# Redesigning a nanobody loop against a cupin-fold protein

The target was a cupin-fold metalloprotein of the WbuC family from Gammaproteobacteria. The binder was a nanobody, a single antibody domain that reaches its target mainly through three loops, CDR1 to CDR3.

The site posed a mixed chemical problem. Its strands offered greasy side chains such as Leu16, Ile62 and Phe64, with the charged Arg17 and Glu65 set among them. A binder had to cover the grease without stranding the charges. All structures and binding outcomes here were computed with a model, not measured in a laboratory.

Target sequence: MRPHRHPHTFELLLPLRGRFVVLNFDDRGTVTHRAILGETCTVLEMAAGTWHAVLSLDTGGIIFEVKHGGYQPVAADDYAHWAPAEGEPGTTELMAWYAQAQVGDSTFCRLRR

Starting nanobody: QVQLQESGGGLVQAGGSLRLSCAASGRTSSIDLMGWFRKAPGKEREFVAAIDLEDDIIYYADSVKGRFAFSRDNAKNTVYLQMNSLKPEDTAVYYCVAASLLRTPSGSRFTENYWGQGTQVTVSS

A model of the two together, with the target as the first chain:
């Protein structure tokens, strides 16, 4: 999934089944925080406006996303422009990268030629 | 739009039981999970339990496992939370929630969509 943000609400992530890697990013696409939900962390709360991506590490993983004020579609400007959109070339490589990315790694640097 | 109406709250002594109900109406075909959160004064909102409406798998918070039982009726528009062995720390406003399933290559996600008005549960010692 393309990294995105919710500028007007926090987001609480609750793994219902399986493990998930959650990455936070700065505006340039550098990883600022990494968590594995369903192993060492059972809940993660992110402040409003935090760039993040979530990837299931296990087949059949299920995560519950909680936000204030119910579901709202993510605006186009709140998807990360430094990462491929879903269906574009490079999304499979990006997903594999998410599984291994560490704090300080940059999606921008890995996608450059 | 979906509307959720909770009922069944009240005052009960510690060790007692209550049964909460949540009836969904409106465009209910988009709902894939129904569940309960609770909010006590001065505390963050806490997950209690949820049911996946496709396969009837039920998820419980550790704090309520073995004491609370989640069920639904055959119409799939009403869910119930049987709360047994109640403790003072269970005192809260209980909110019904409904969510839609979003399936992606990165995993399946229940995204919160709708909240009820809440029903008060007070457990006295």
């Amino acid at each position: 999934m393309r990294p995105h943000r919710h500028p007007h609400t926090f987001e609480l992530l609750l793994p219902l089944r399986g493990r998930f890697v959650v990455l936070n990013f700065d505006d340039r696409g550098t990883v600022t925080h990494r968590a594995i939900l369903g192993e060492t962390c059972t809940v993660l709360e992110m402040a409003a406006g935090t760039w993040h991506a979530v990837l299931s590490l296990d087949t059949g993983g299920i995560i519950f996303e909680v936000k204030h004020g119910g579901y709202q579609p993510v605006a186009a400007d709140d998807y990360a422009h430094w990462a491929p959109a879903e269906g574009e070339p490079g999304t499979t490589e990006l997903m594999a990268w998410y599984a291994q990315a560490q704090v300080g790694d940059s999606t921008f640097c890995r996608l450059r030629r | 739009q979906v509307q959720l109406q909770e009922s069944g709250g009240g005052l009960v002594q510690a060790g007692g039981s209550l049964r909460l109900s949540c009836a969904a109406s409106g465009r209910t075909s988009s709902i894939d999970l129904m569940g309960w959160f609770r909010k006590a004064p001065g505390k963050e909102r806490e997950f209690v339990a949820a049911i996946d409406l496709e396969d009837d798998i039920i998820y419980y918070a550790d704090s309520v496992k073995g004491r609370f039982a989640f069920s639904r009726d055959n119409a799939k528009n009403t869910v119930y939370l049987q709360m047994n062995s109640l403790k003072p720390e269970d005192t809260a406003v209980y909110y019904c929630v409904a969510a839609s399933l979003l399936r992606t290559p990165s995993g399946s996600r229940f995204t919160e969509n709708y909240w009820g008005q809440g029903t008060q549960v007070t457990v006295s010692s």

Residues are numbered sequentially along each chain. Each step tested mutations on the baseline, the best design so far. The model could not place the starting nanobody confidently, so its contacts were unknown.

## Step 1: Ser108 to Arg and Phe110 to Arg

Both positions lie in CDR3. Small, polar Ser108 and aromatic Phe110 each became long and positively charged. What the old residues touched could not be read.

With Ser108 to Arg and Phe110 to Arg made, this binder's predicted affinity slipped, and the baseline stayed. The new pose was uncertain too. Losing an aromatic ring while adding two charges may have hurt, but the pair cannot be separated.

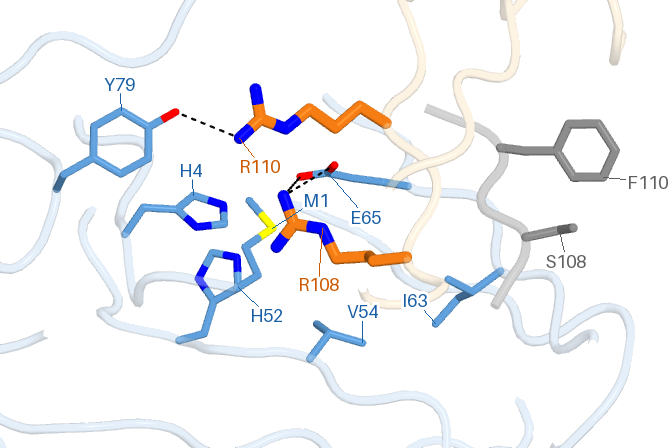
Ser108 to Arg and Phe110 to Arg, old side chains gray, new ones orange and target residues blue, including Val54, Ile63 and Glu65; the old binder is laid onto the new pose. These views use one predicted model apiece and draw its polar contacts as dashes; the text goes by what most predictions agree on, which may be fewer bonds.

## Step 2: Tyr59 to Met and Thr111 to Met

Tyr59 sits in CDR2 and Thr111 in CDR3. Both became flexible, greasy methionine; neither had a known contact.

In the Tyr59 to Met, Thr111 to Met variant, the binder's predicted hold on the target was weaker. The baseline was kept. Polar groups were lost at both positions, a possible cost, though no reliable contacts showed it.

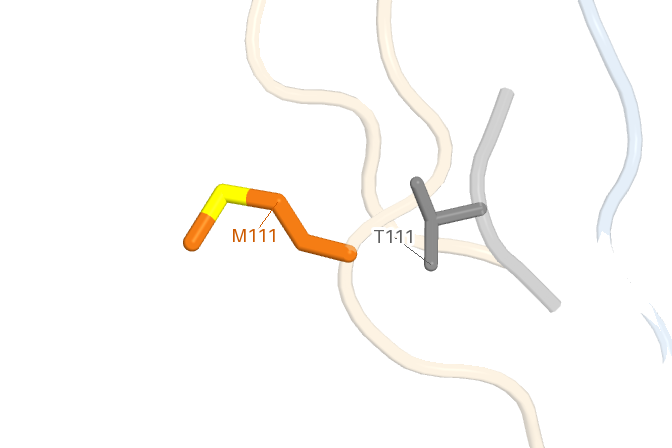
Thr111 to Met, with the old binder laid onto the new pose; no target residue is close enough to be drawn.

## Step 3: Ser106 to Val, Ser108 to Trp and Thr111 to Gln

These three CDR3 mutations brought in a greasy valine, a bulky aromatic tryptophan and a longer polar glutamine. The old contacts remained unknown.

Tried Ser106 to Val, Ser108 to Trp and Thr111 to Gln; binding to the target dropped, per the model, and the baseline stood. Tryptophan's bulk may have been hard to fit, but the uncertain pose left this open.

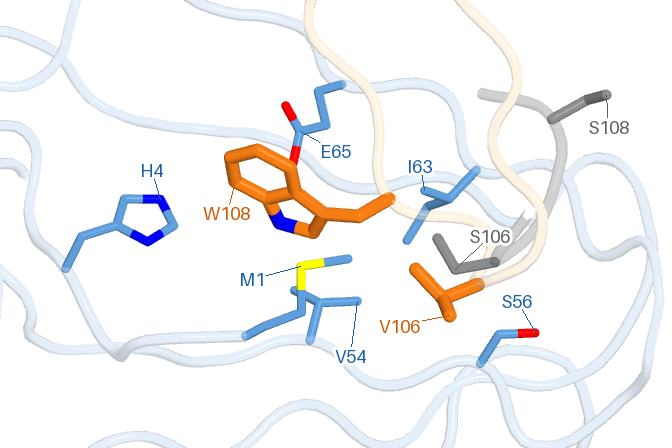
Ser108 to Trp and Ser106 to Val near target residues including Met1, Val54, Ser56 and Ile63; the old binder is laid onto the new pose.

## Step 4: Pro105 to Gly, Ser106 to Pro, Phe110 to Arg and Asn113 to Leu

All four positions are in CDR3. The rigid proline moved along by one residue, Phe110 became charged and polar Asn113 became greasy. No old contacts could be assigned.

Where these four mutations were made, this binder's affinity was predicted to slip. The baseline did not change. Altered loop stiffness and the added charge are both plausible causes, and nothing here separated them.

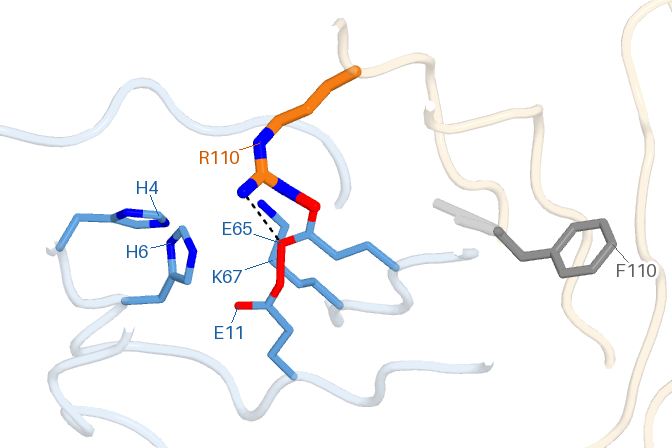
Phe110 to Arg near target residues His4, His6, Glu11, Glu65 and Lys67, with the old binder laid onto the new pose.

## Step 5: Ser106 to Gln and Phe110 to Ile

In CDR3, Ser106 gained a longer polar side chain, while Phe110 stayed greasy but lost its ring. Their starting contacts were undetermined.

In the Ser106 to Gln, Phe110 to Ile variant, the binder's hold on the target was predicted to be weaker, so the baseline stayed. Loss of the aromatic ring may have contributed, but glutamine changed at the same time.

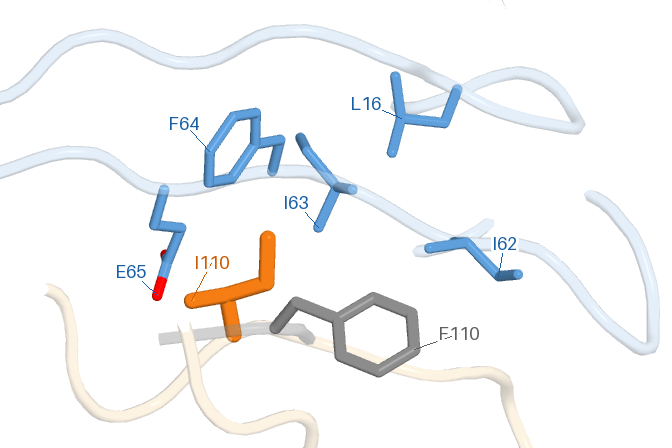
Phe110 to Ile near the target's Leu16, Ile62, Ile63, Phe64 and Glu65.

## Step 6: Ser108 to Thr

This single CDR3 mutation added a methyl group and kept the hydroxyl. Ser108 still had no dependable contact to compare.

Tried Ser108 to Thr; binding to the target held steady, per the model. The mutation was not carried forward. The close similarity of the two side chains probably explains the small effect.

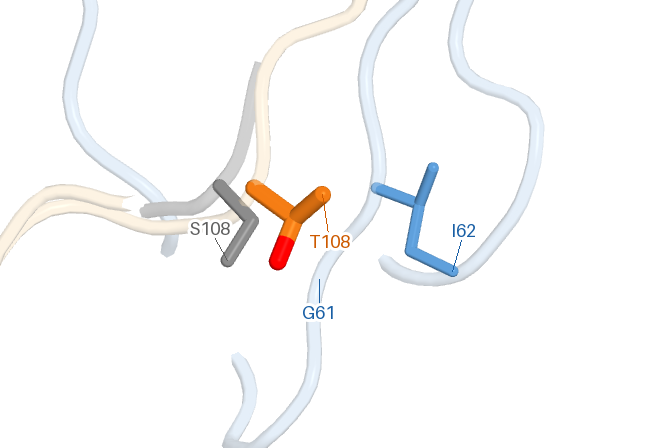
Ser108 to Thr near the target's Gly61 and Ile62.

## Step 7: Tyr59 to Phe and Phe110 to Tyr

The CDR2 tyrosine lost a hydroxyl and the CDR3 phenylalanine gained one. Neither old residue had a trustworthy contact.

With Tyr59 to Phe and Phe110 to Tyr made, this binder's predicted affinity was preserved, and the baseline remained in place. Both positions kept an aromatic ring, which may be why little changed.

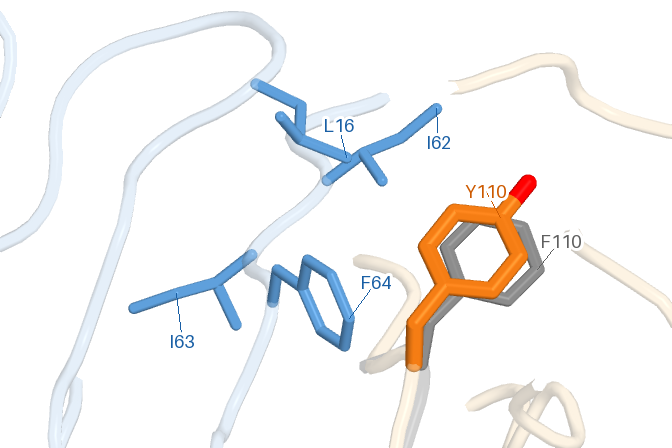
Phe110 to Tyr near the target's Leu16, Ile62, Ile63 and Phe64.

## Step 8: Phe110 to Lys

Here Phe110, its contacts still unresolved, changed alone, from an aromatic ring to a flexible, positively charged chain.

In the Phe110 to Lys variant, the binder's predicted hold on the target was weaker. The baseline was retained. With no other mutation involved, the result counted against lysine here, probably because a charge replaced a greasy ring.

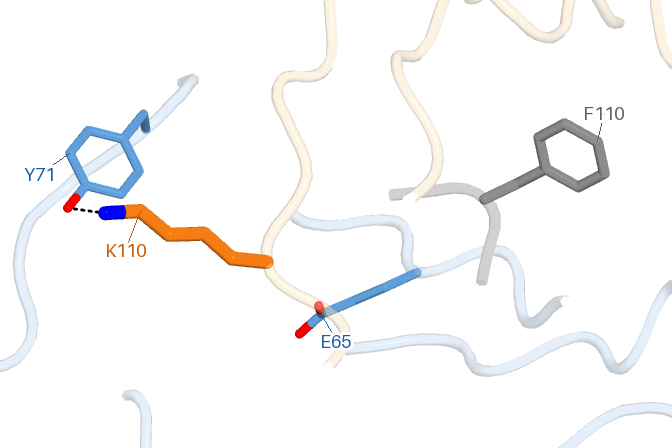
Phe110 to Lys near the target's Glu65 and Tyr71, with the old binder laid onto the new pose.

## Step 9: Pro105 to Ala

This CDR3 mutation replaced a rigid proline with small alanine. What Pro105 touched was not yet known.

Tried Pro105 to Ala; binding to the target was steady, per the model, and the baseline was left as it was. Proline's stiffness was apparently not essential here, though the pose was too uncertain to say more.

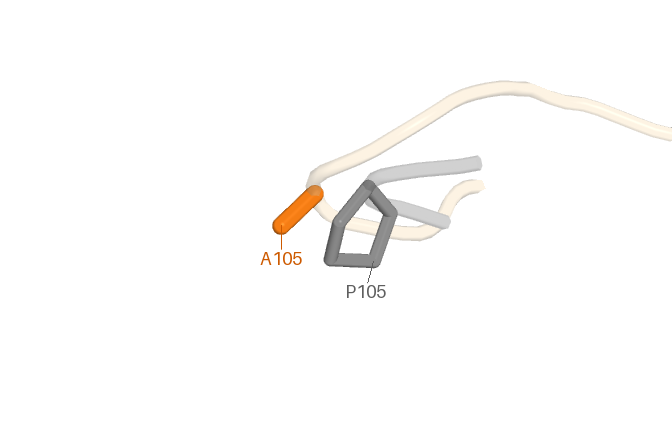
Pro105 to Ala, with the old binder laid onto the new pose; no target residue is close enough to be drawn.

## Step 10: Leu102 to His and Gly107 to Val

In CDR3, greasy Leu102 became a polar ring, and Gly107, which has no side chain, gained a compact greasy one. Neither had a readable contact beforehand.

Where Leu102 to His and Gly107 to Val were made, this binder's affinity was predicted to climb, and both entered the baseline. Val107 now packed against the target's Phe20, Ser56 and Gly61, while His102 made no steady contact. Valine's added greasy surface probably helped, but histidine's share was not isolated.

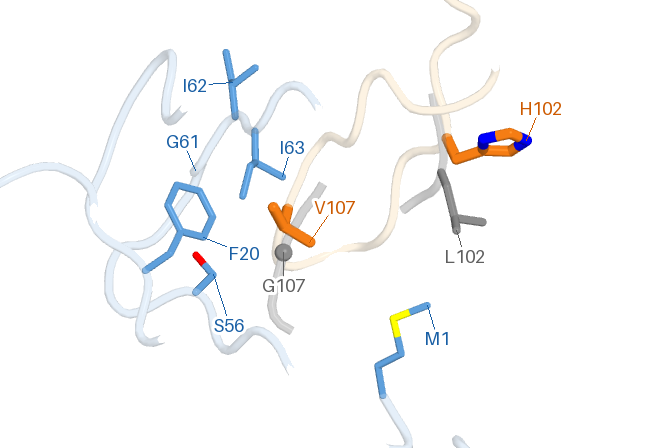
Leu102 to His and Gly107 to Val near target residues including Phe20, Ser56, Gly61 and Ile62.

## Step 11: Ile58 to Thr, Val107 to Gly, Arg109 to Ile and Phe110 to Arg

Ile58, in CDR2, had no steady contact. In CDR3, Val107 packed as before, Arg109 packed on Ile63 and Glu65 and formed a salt bridge with Glu65, and Phe110 packed on Leu16, Ile62 and Phe64. The backbone of Phe110 also bonded to those of Ile63 and Glu65.

In this four-mutation variant, the binder's hold on the target was predicted to be far weaker. The baseline stood. The confident pose disappeared, perhaps because greasy packing and a charge pairing were removed together.

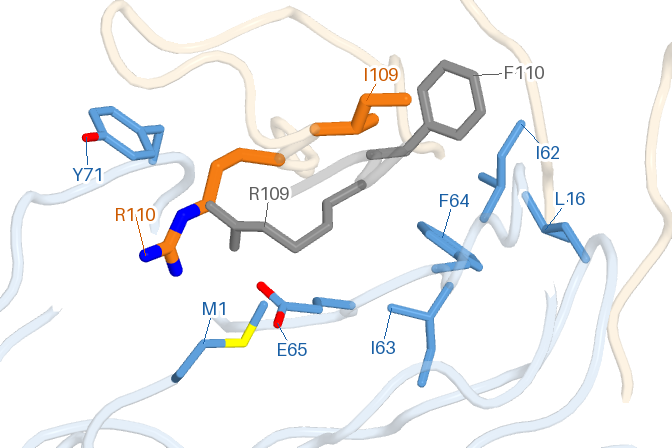
Phe110 to Arg and Arg109 to Ile near target residues including Leu16, Ile62, Phe64 and Glu65.

## Step 12: Val107 to Gly, Ser108 to Arg and Arg109 to Ile

Val107 and Arg109 had the contacts just described. Ser108 packed on Ile62, and its backbone hydrogen-bonded to those of Gly61 and Ile63.

Tried Val107 to Gly, Ser108 to Arg and Arg109 to Ile; binding to the target dropped, per the model, leaving the baseline intact. The pose again became uncertain. Loss of the salt bridge and of valine's packing may both have mattered.

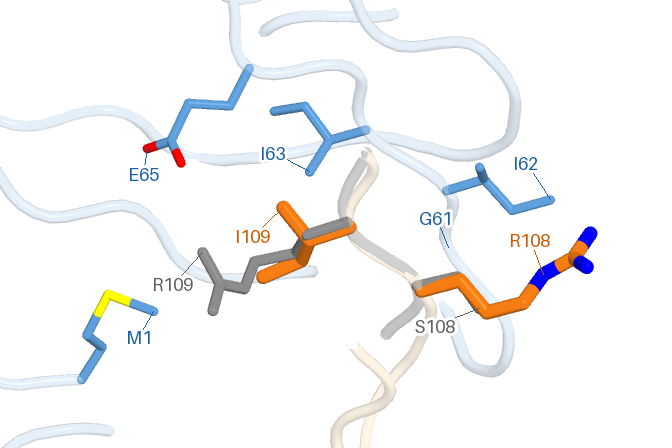
Ser108 to Arg and Arg109 to Ile near target residues including Gly61, Ile62, Ile63 and Glu65.

## Step 13: Ser108 to Asn

Ser108, with the same contacts, was now changed alone to a larger polar residue.

With Ser108 to Asn made, this binder's predicted affinity climbed, and Asn108 joined the baseline. Locally, only the backbone bond with Ile63 remained. Elsewhere, binder Phe37 gained packing on Leu14, Phe47 on Phe64 and Pro105 on Met95, while Val107 lost Ser56 and Trp115 lost His68. The gain may reflect this resettling, since asparagine's own contacts do not explain it.

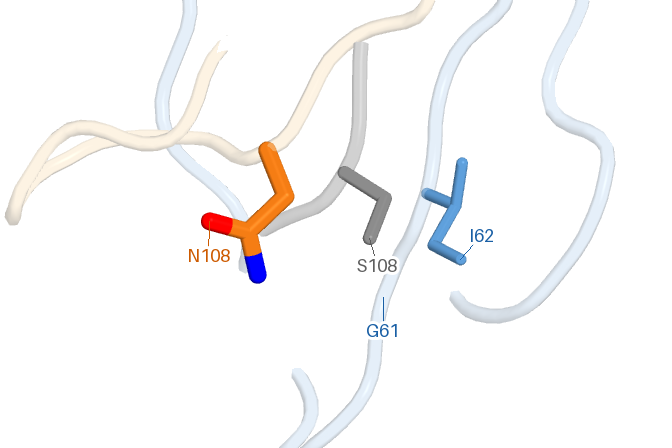
Ser108 to Asn near the target's Gly61 and Ile62.

## Step 14: Pro105 to Val, Asn108 to Thr, Thr111 to Ser and Glu112 to Val

All four are in CDR3. Pro105 packed on Glu86 and Met95, and Asn108 kept its backbone bond with Ile63. Thr111 hydrogen-bonded to Glu65 and Lys67 and packed on Glu65. Glu112 packed on Tyr71.

In this variant, the binder's predicted hold on the target was stronger, and all four mutations were carried forward. Val105 packed on Glu86 and bonded to it through its backbone. Thr108 regained Ile62, Ser111 kept Glu65 and added Tyr71, and Val112 packed on Val66 and paired backbones with Glu65. Swapping charged Glu112 for a greasy residue beside Val66 is one likely benefit, but the four were not separated.

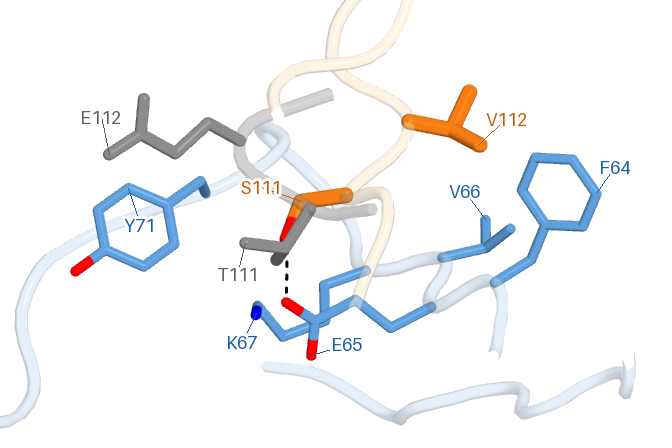
Thr111 to Ser and Glu112 to Val near the target's Phe64, Glu65, Val66, Lys67 and Tyr71.

## Step 15: Ser100 to Asn and Ser111 to Thr

In CDR3, Ser100 made only marginal contact with Tyr71. Ser111 hydrogen-bonded to Glu65 and packed on Glu65 and Tyr71.

Tried Ser100 to Asn and Ser111 to Thr; binding to the target fell, per the model, and the baseline was unchanged. Asn100 had no steady contact. Thr111 kept its bond to Glu65 but not its packing there, and Ser106 lost a bond to the backbone of Met1. The added bulk may have disturbed the fit.

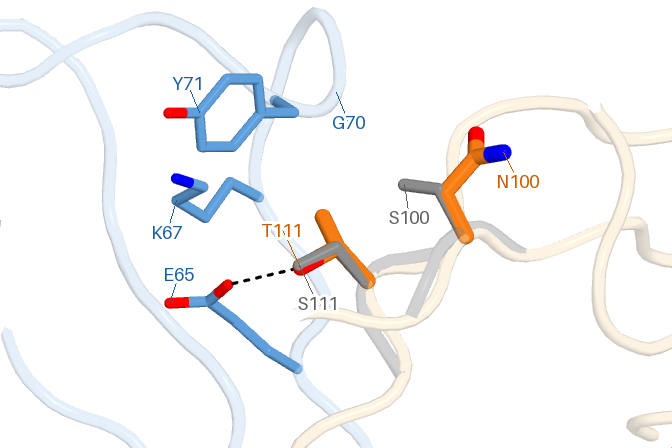
Ser111 to Thr and Ser100 to Asn near the target's Glu65, Lys67, Gly70 and Tyr71.

## Step 16: Tyr59 to Ser, Arg109 to Tyr and Phe110 to Tyr

In CDR2, Tyr59 packed on Leu16. In CDR3, Arg109 still held its salt bridge with Glu65, and Phe110 its greasy packing and backbone bonds.

Where these three mutations were made, this binder's affinity was predicted to climb, and all three were adopted. Ser59 hydrogen-bonded to Arg17. Tyr109 packed on Ile63 and Glu65 without the salt bridge, and Tyr110 kept every contact of Phe110. Ser111 gained a bond to the backbone of Tyr71, while Val107 lost Ile63. The new polar contact with Arg17 may have helped offset the lost charge pairing, though no mutation was tested alone.

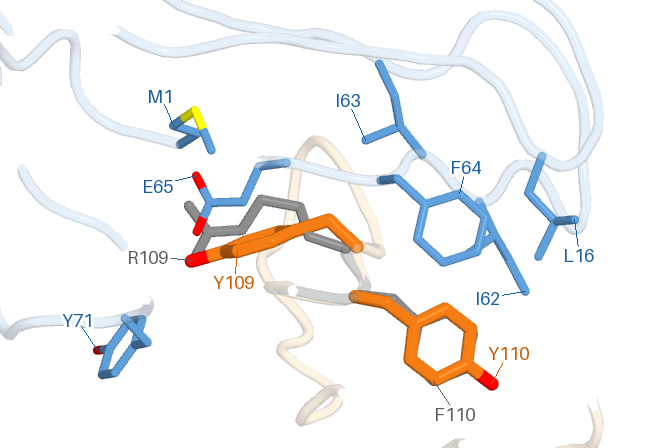
Phe110 to Tyr and Arg109 to Tyr near target residues including Leu16, Ile62, Ile63, Phe64 and Glu65.

## What this target wants from a binder

The last variant was the overall best, predicted to bind far better than the start, with a confidently modelled interface.

Final nanobody: QVQLQESGGGLVQAGGSLRLSCAASGRTSSIDLMGWFRKAPGKEREFVAAIDLEDDIISYADSVKGRFAFSRDNAKNTVYLQMNSLKPEDTAVYYCVAASLHRTVSVTYYSVNYWGQGTQVTVSS

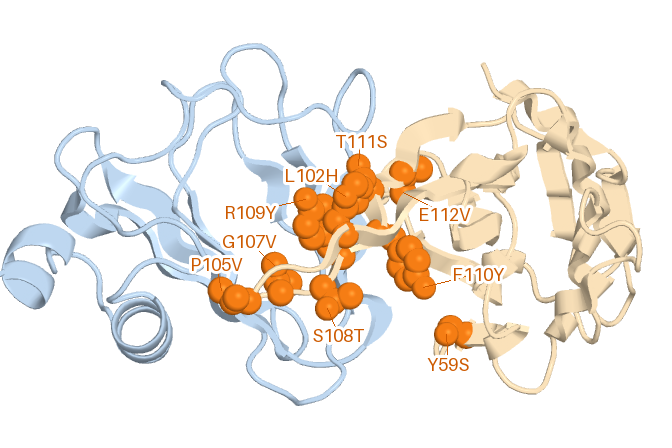
The whole final complex, target pale blue and binder pale orange, with side chains that differ from the start as orange spheres.

The predictions favor a greasy, partly aromatic center. Position 110 carries it, and an aromatic ring suits it: Tyr110 covers Leu16, Ile62 and Phe64, helped by framework residues Phe37 and Phe47. Lysine alone weakened predicted binding there, and every arginine variant also did worse, though always alongside other mutations.

Around that center, compact greasy residues look suitable at 107, near Phe20 and Val54, and at 112, near Val66. Val105 fits beside Glu86, Thr91 and Met95. All three valines arrived with other mutations, so their separate worth is unproven.

Small polar residues appear to suit the edges. Ser59 reaches Arg17, Ser111 reaches Glu65 and the backbone of Tyr71, and Ser106 bonds to the backbones of Met1 and Val54. Replacements at 106 all came in weaker combinations. Position 108 accepts serine, threonine or asparagine, while arginine and tryptophan appeared only in losing sets.

At 109, arginine's salt bridge with Glu65 proved dispensable in the final combination, where tyrosine took its place; isoleucine appeared only in losing sets. The safest course is to keep the aromatic center, avoid putting positive charge into it, and test the bundled mutations singly.